The target was a Bet v I/Major latex protein domain-containing protein from Ranunculaceae.

Target sequence: MGLFGFTMEITSSVSAVRMFNAAVLDGHKLAPKLMPALVVSSLILEGDGGVGTIKQINFTEASQFSFIKERVDVLNKEHLEYKVTVIEGGHIGKKVEWVTNHIKVDSTDNGGCVYKLCCEYKTLSGIEYTEEEVHRAKNGIIVMVKAIEAYLVENPDC

Starting minibinder sequence: MLPNFKGKFDLFLYTYNGDKDDKDVDLAVIIMPVNSEKDKELLKEITDYVKSKYNVKAFQVITYRR

All structures and binding effects here were computed, and would need experiments to confirm them.

## Trial 1: Phe12 and Thr15

The binder received lysine in place of Phe12, which lay against target Asn139, Ile142 and Val143, and alanine in place of Thr15, whose backbone hydrogen-bonded to target Arg136. The pair seemed to hurt predicted binding badly, so the starting design remained the parent, the best so far. No reliable pose emerged; burying a charge against nonpolar residues may have been costly.

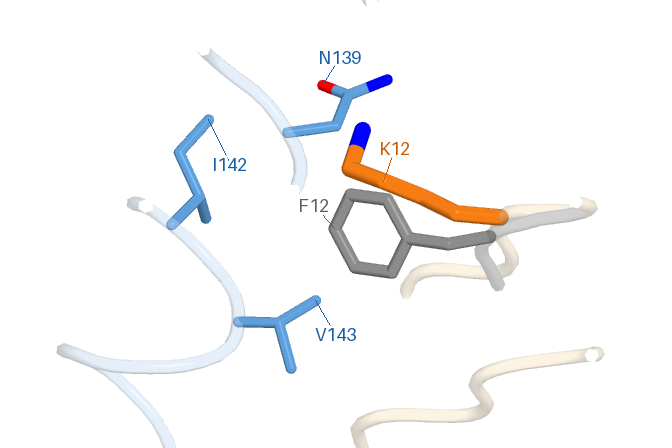
Lysine (orange) in place of Phe12 (gray), overlaid on the parent's pose by target Asn139, Ile142 and Val143 (blue). In every panel, a dashed line is a polar contact in that particular model; the text goes by what most predictions agree on, which may be fewer bonds.

## Trial 2: Asp10 and Val29

Asparagine went in place of Asp10, salt-bridged to target Lys146, and alanine in place of Val29, which touched target Val143. This yielded a predicted looser binder, which was dropped. Its placement was uncertain, but losing charge or nonpolar bulk could have mattered.

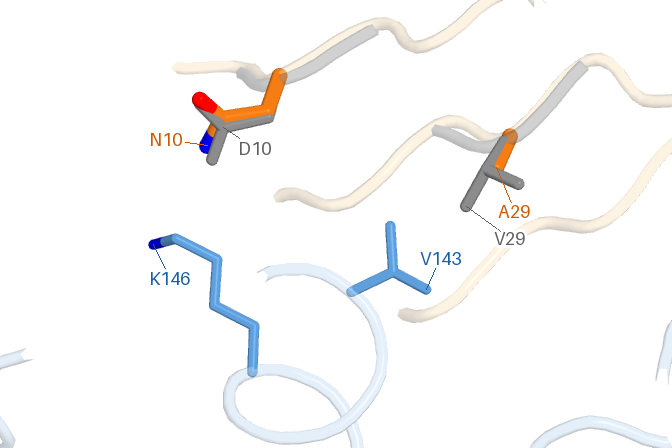
Binder Asn10 and Ala29 overlaid on the parent's pose by target Val143 and Lys146.

## Trial 3: Tyr16 and Leu27

Leucine stood in place of Tyr16, which contacted target Ser63, Gln64 and Arg136, and aspartate in place of Leu27, which touched target Leu38. Following these substitutions, predicted binding was sharply reduced, and the parent stayed. No dependable structure showed which mattered more.

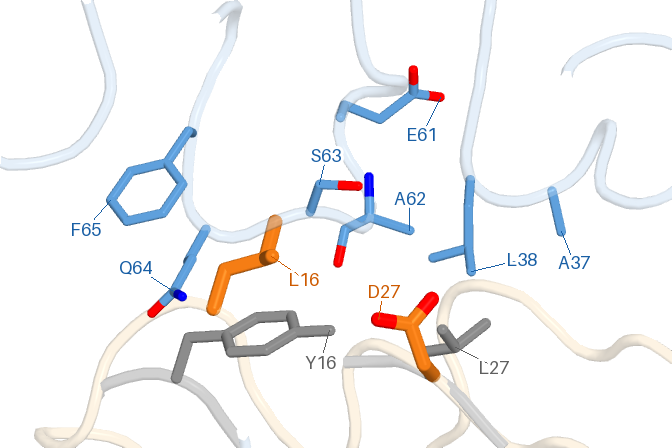
Binder Leu16 and Asp27 overlaid on the parent's pose near target Leu38, Ser63 and Gln64.

## Trial 4: Leu27

Aspartate in place of Leu27, the neighbor of target Leu38, was tried alone. Relative to the parent, it was predicted to bind worse and was discarded. The pose was unresolved, but a carboxylate probably suited this nonpolar spot poorly. The steeper fall in trial 3 suggested that binder Leu16 had added harm.

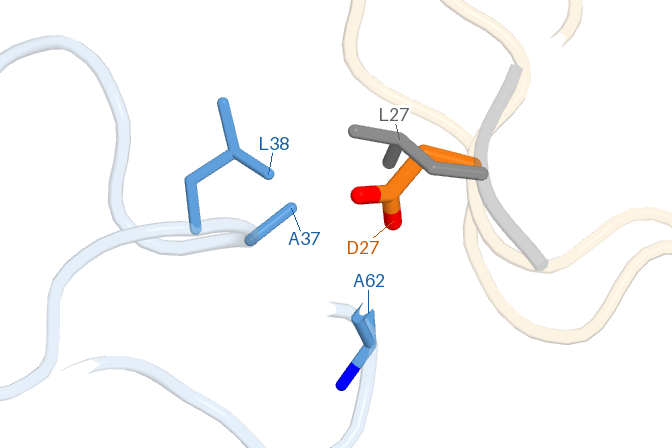
Binder Asp27 overlaid on the parent's pose by target Ala37, Leu38 and Ala62.

## Trial 5: Lys57 and Arg65

Arginine went in place of Lys57, which had no steady contact, and tyrosine in place of Arg65, which met target Glu154 through packing and a backbone hydrogen bond. Owing to the pair, the modelled complex weakened greatly, and neither was kept. The geometry was uncertain; removing a positive charge beside the glutamate may have contributed.

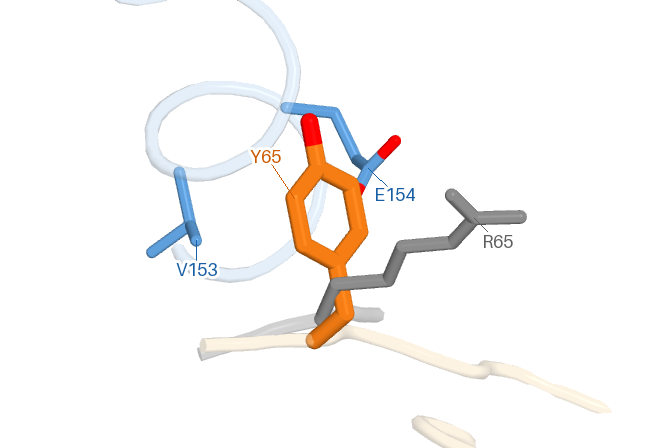
Binder Tyr65 overlaid on the parent's pose by target Val153 and Glu154.

## Trial 6: Tyr16 and Phe59

The binder took phenylalanine in place of Tyr16, beside target Ser63, Gln64 and Arg136, and valine in place of Phe59, which grazed target Ala37. These seemed to hurt computed binding and were dropped. With no trustworthy pose, either the lost hydroxyl or the lost ring could have been responsible.

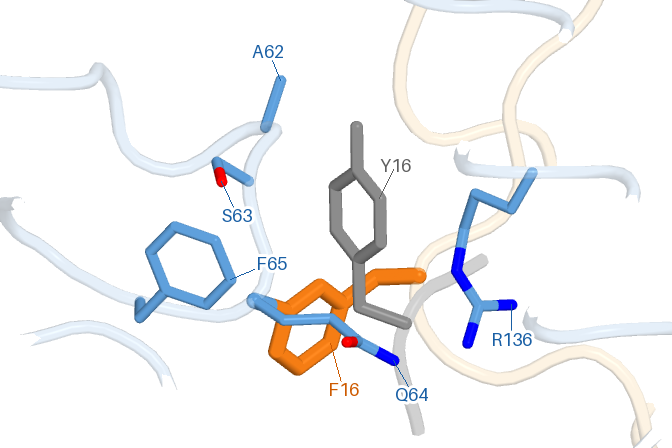
Phenylalanine in place of Tyr16, near target Ser63, Gln64 and Arg136.

## Trial 7: Thr15

Alanine in place of Thr15, whose backbone bonded to target Arg136, was tried alone. It yielded a far tighter predicted binder and became the parent.

Ala15 only brushed that arginine. Binder Leu27 gained contact with target Ala37 and Ala62, and binder Val29 with target Met35, while the salt bridge to target Lys146 and packing against target Glu154 disappeared. The smaller residue perhaps let the binder settle onto nonpolar surface. The result also implicated Lys12 in the first trial's decline.

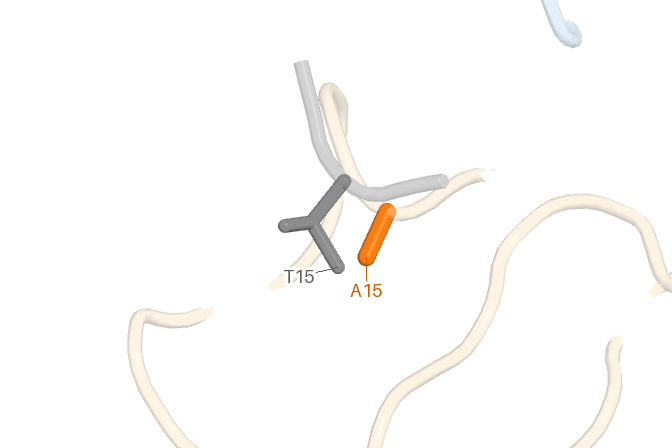
Alanine in place of Thr15, with no target residue close enough to draw.

## Trial 8: Tyr64 and Arg65

Isoleucine went in place of Tyr64, which rested on target Ala150 and Val153, and histidine in place of Arg65, now salt-bridged to target Glu154. Following this change, predicted binding was greatly reduced, and the parent stayed. Ile64 reached only the alanine, and His65 kept the backbone bond without the salt bridge. Those losses plausibly mattered, though contacts also shifted elsewhere.

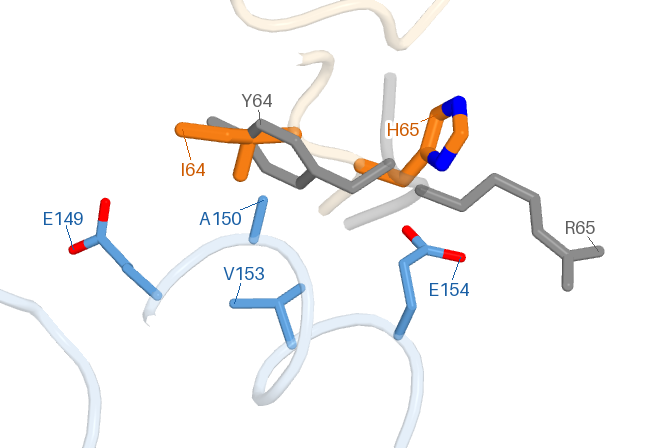
The Ile64 and His65 substitutions near target Ala150, Val153 and Glu154.

## Trial 9: Phe12 and Tyr16

Glutamate stood in place of Phe12, which touched target Ile142 and Val143, and tryptophan in place of Tyr16, which touched target Gln64. Relative to the parent, this variant was expected to bind far worse and was dropped. It had no reliable pose; charge at position 12 was again a suspect, as was the bulkier ring.

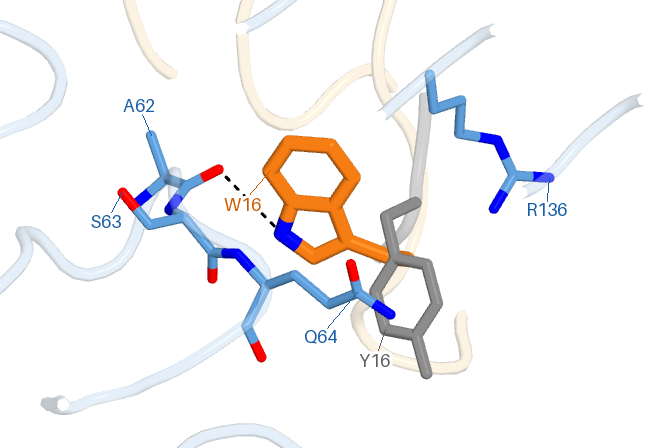
Tryptophan in place of Tyr16, near target Ser63, Gln64 and Arg136.

## Trial 10: Val29

Leucine went in place of Val29, which sat against target Met35 and Val143. Owing to this substitution alone, the modelled complex weakened severely, so valine stayed. No clear pose explained why, but valine's compact, beta-branched shape may have fitted this strand position better.

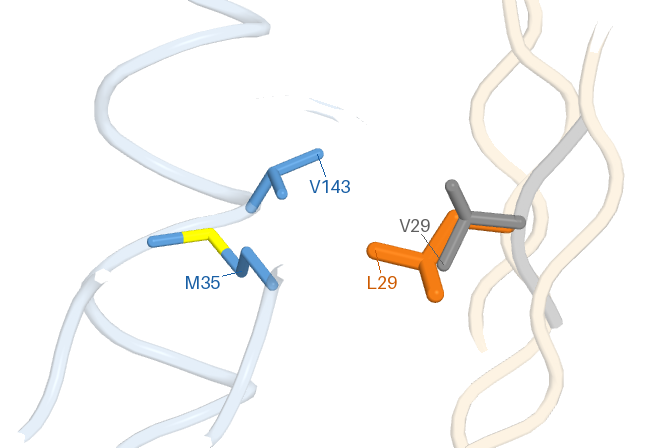
Leucine in place of Val29, by target Met35 and Val143.

## Trial 11: Asp10 and Ile31

The binder received proline in place of Asp10, now only grazing target Lys146, and methionine in place of Ile31, which contacted target Lys146 and Ala147. The pair seemed very damaging to predicted binding and was discarded. The pose was uncertain, but proline, lacking a backbone NH, may have disturbed the first strand.

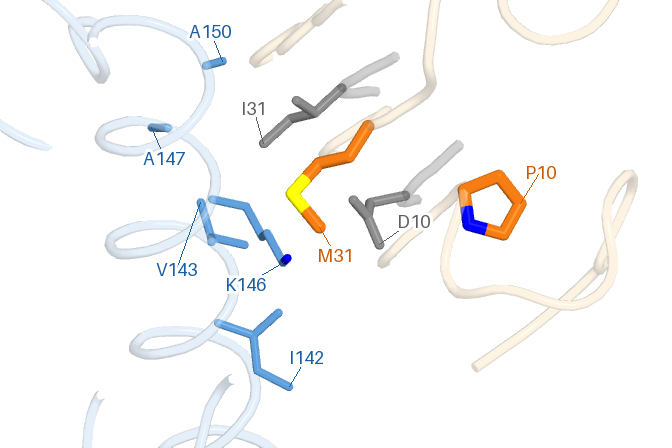
The Pro10 and Met31 substitutions near target Val143, Lys146 and Ala147.

## Trial 12: Asp19

Phenylalanine went in place of Asp19, a loop residue without steady target contact. It yielded a binder predicted to be about equivalent to the parent, which stayed. The ring found no partner either, probably explaining the indifference.

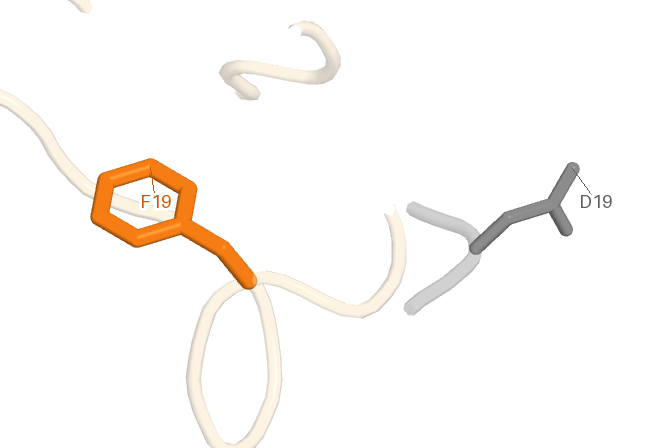
Phenylalanine in place of Asp19, with the parent overlaid on the new pose and no target residue nearby.

## Trial 13: Tyr64 and Arg65

Valine stood in place of Tyr64, on target Ala150 and Val153, and histidine in place of Arg65, the partner of target Glu154. Following these substitutions, computed binding fell steeply, and both were dropped. Val64 kept both neighbors, but the salt bridge vanished, as did several nonpolar contacts of binder Leu27 and Val29. Histidine, shared with trial 8, was a suspect, although both trials also removed the tyrosine.

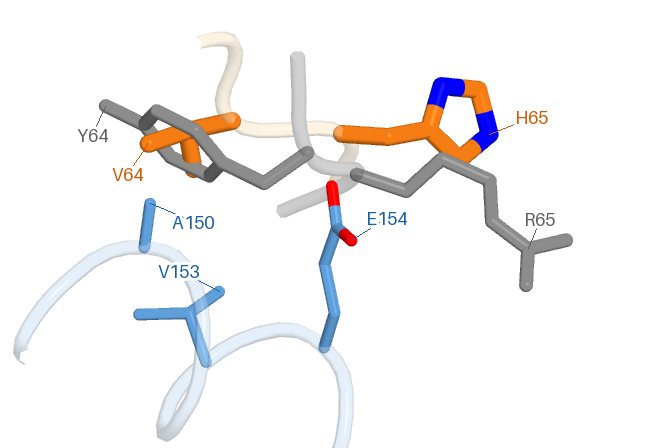
The Val64 and His65 substitutions near target Ala150, Val153 and Glu154.

## Trial 14: Asn17 and Thr63

Glutamine went in place of Asn17, in a loop, and glutamate in place of Thr63, on the third strand; neither original steadily touched the target. Relative to the parent, the variant was predicted to bind better, and replaced it.

Gln17 made no steady contact and Glu63 merely brushed target Glu154. However, binder Tyr64 gained packing against that glutamate, and binder Arg66 against target Val153, so the benefit may have been indirect.

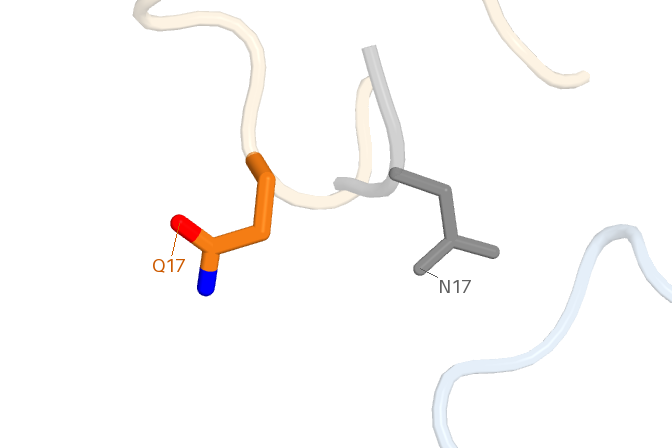
Glutamine in place of Asn17, with the earlier binder overlaid on the new pose and no target residue nearby.

## Trial 15: Phe12 and Gln60

The binder took methionine in place of Phe12, against target Ile142, Val143 and Lys146, and asparagine in place of Gln60, which hydrogen-bonded to the backbone of target Leu34 and Ala37. Owing to the pair, the predicted complex weakened sharply, and the parent stayed. No dependable pose emerged; asparagine may have been too short, or the ring may have been missed.

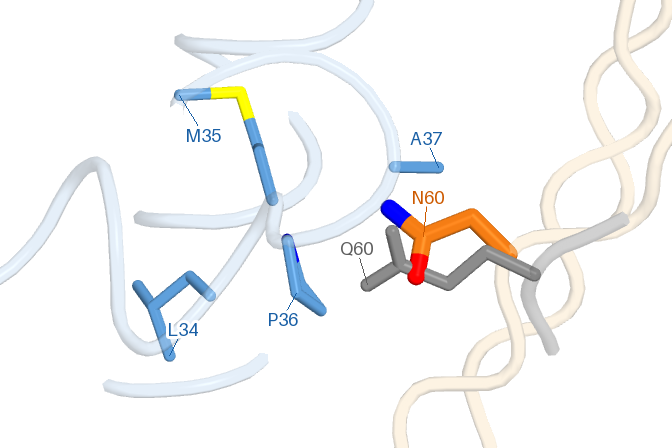
Asparagine in place of Gln60, by target Leu34 through Ala37.

## Trial 16: Tyr14 and Gly18

Aspartate went in place of both Tyr14, which touched target Asn139 and hydrogen-bonded to the backbone of target Gly140, and Gly18, which had no steady contact. Together they seemed to help predicted binding and entered the parent. Asp14 lay against target Arg136, while Asp18 found no partner. Attraction to the arginine was plausible, but neither substitution was tested alone.

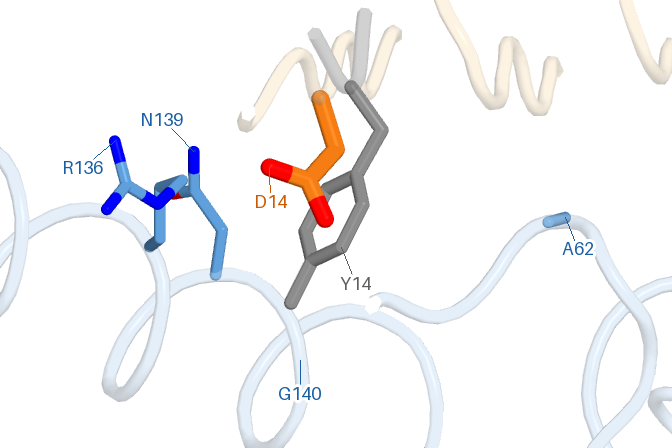
Aspartate in place of Tyr14, near target Arg136, Asn139 and Gly140.

## Trial 17: Val29 and Arg66

Tryptophan stood in place of Val29, on target Met35 and Val143, and tyrosine in place of Arg66, on target Val153. This yielded a predicted looser binder, which was dropped.

Both kept those contacts, and Trp29 also reached target Ala37 and Leu38. Despite new polar contacts elsewhere, binder Asp14 left target Arg136, and binder Tyr16 lost hydrogen bonds to the backbone of target Glu61 and Ser63. The large ring may have shifted the binder.

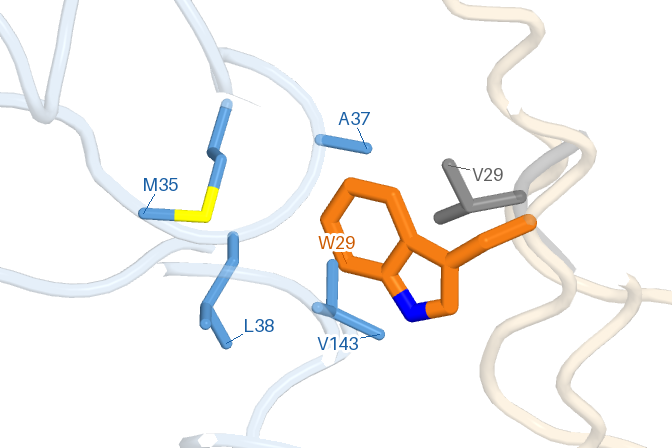
Tryptophan in place of Val29, by target Met35, Ala37, Leu38 and Val143.

## Trial 18: Gln17 and Asp19

Glycine went in place of Gln17 and phenylalanine in place of Asp19, both without steady contacts. Following this change, predicted binding was essentially unaltered, and the parent stayed. Phe19 met target Glu132 and Gly17 grazed target Arg136, perhaps offsetting the loss of binder Tyr16's hydrogen bonds.

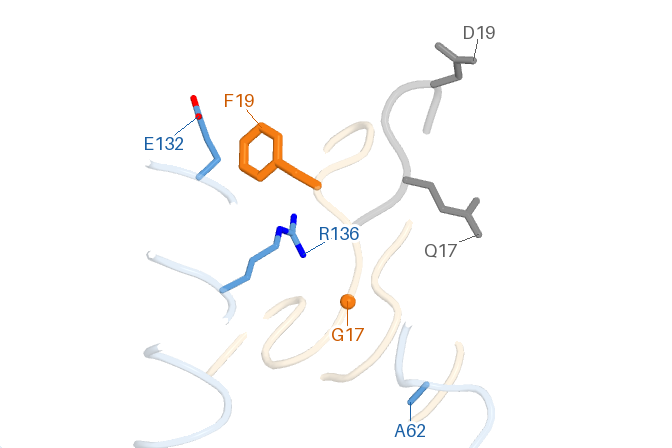
The Gly17 and Phe19 substitutions near target Glu132 and Arg136, with the parent overlaid on the new pose.

## Trial 19: Asp10 and Gln60

The binder received glutamine in place of Asp10, which brushed target Lys146, and valine in place of Gln60, which lay along target Leu34 through Ala37. Relative to the parent, the variant was predicted to bind far worse and was discarded. Its pose was unresolved, but valine's side chain could not have supplied glutamine's hydrogen bonds, a likely cost.

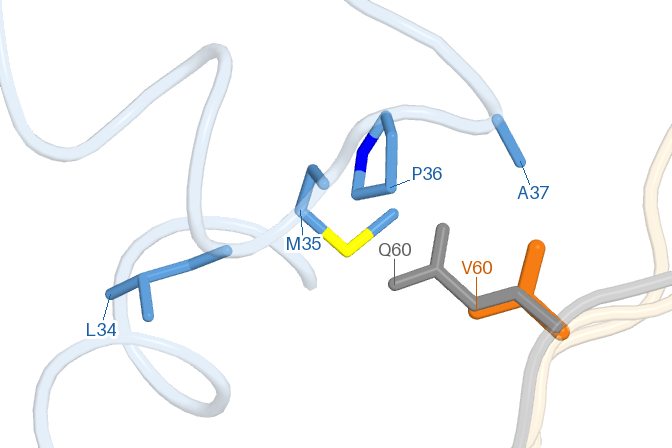
Binder Val60 overlaid on the parent's pose by target Leu34 through Ala37.

## What the predictions favored

The best design came from trial 16 and was predicted to bind far better than the start. It carried Asp14, Ala15, Gln17, Asp18 and Glu63.

Final sequence: MLPNFKGKFDLFLDAYQDDKDDKDVDLAVIIMPVNSEKDKELLKEITDYVKSKYNVKAFQVIEYRR

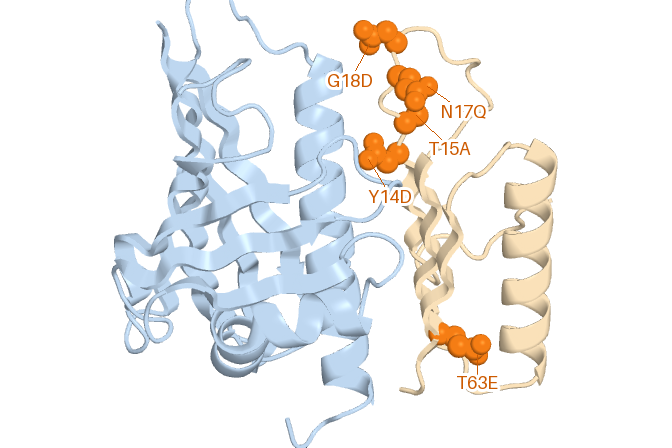
The final complex, with the target pale blue, the binder pale orange and the substituted side chains as orange spheres.

The predictions favored a nonpolar strand face on the binder: Phe12 on target Val143, Leu27 on target Ala62, compact Val29 on target Met35 and Val143, and Ile31 and Ile62 on target Lys146 and Ala147. Binder Tyr64 extended that face to target Ala150 and Val153.

Around it, they favored polar groups with enough reach: binder Gln60 and Tyr16 bonding to the backbone of target loops, and binder Arg65 beside target Glu154. A small alanine at position 15 was the only gain traced to one substitution; an acid at 14, facing target Arg136, was favored as part of a pair.

They disfavored aspartate at binder position 27, leucine at 29 and probably any charge at 12. Paired trials argued more tentatively against other sizes at 29 and against replacing binder Tyr16, Gln60, Tyr64 or Arg65.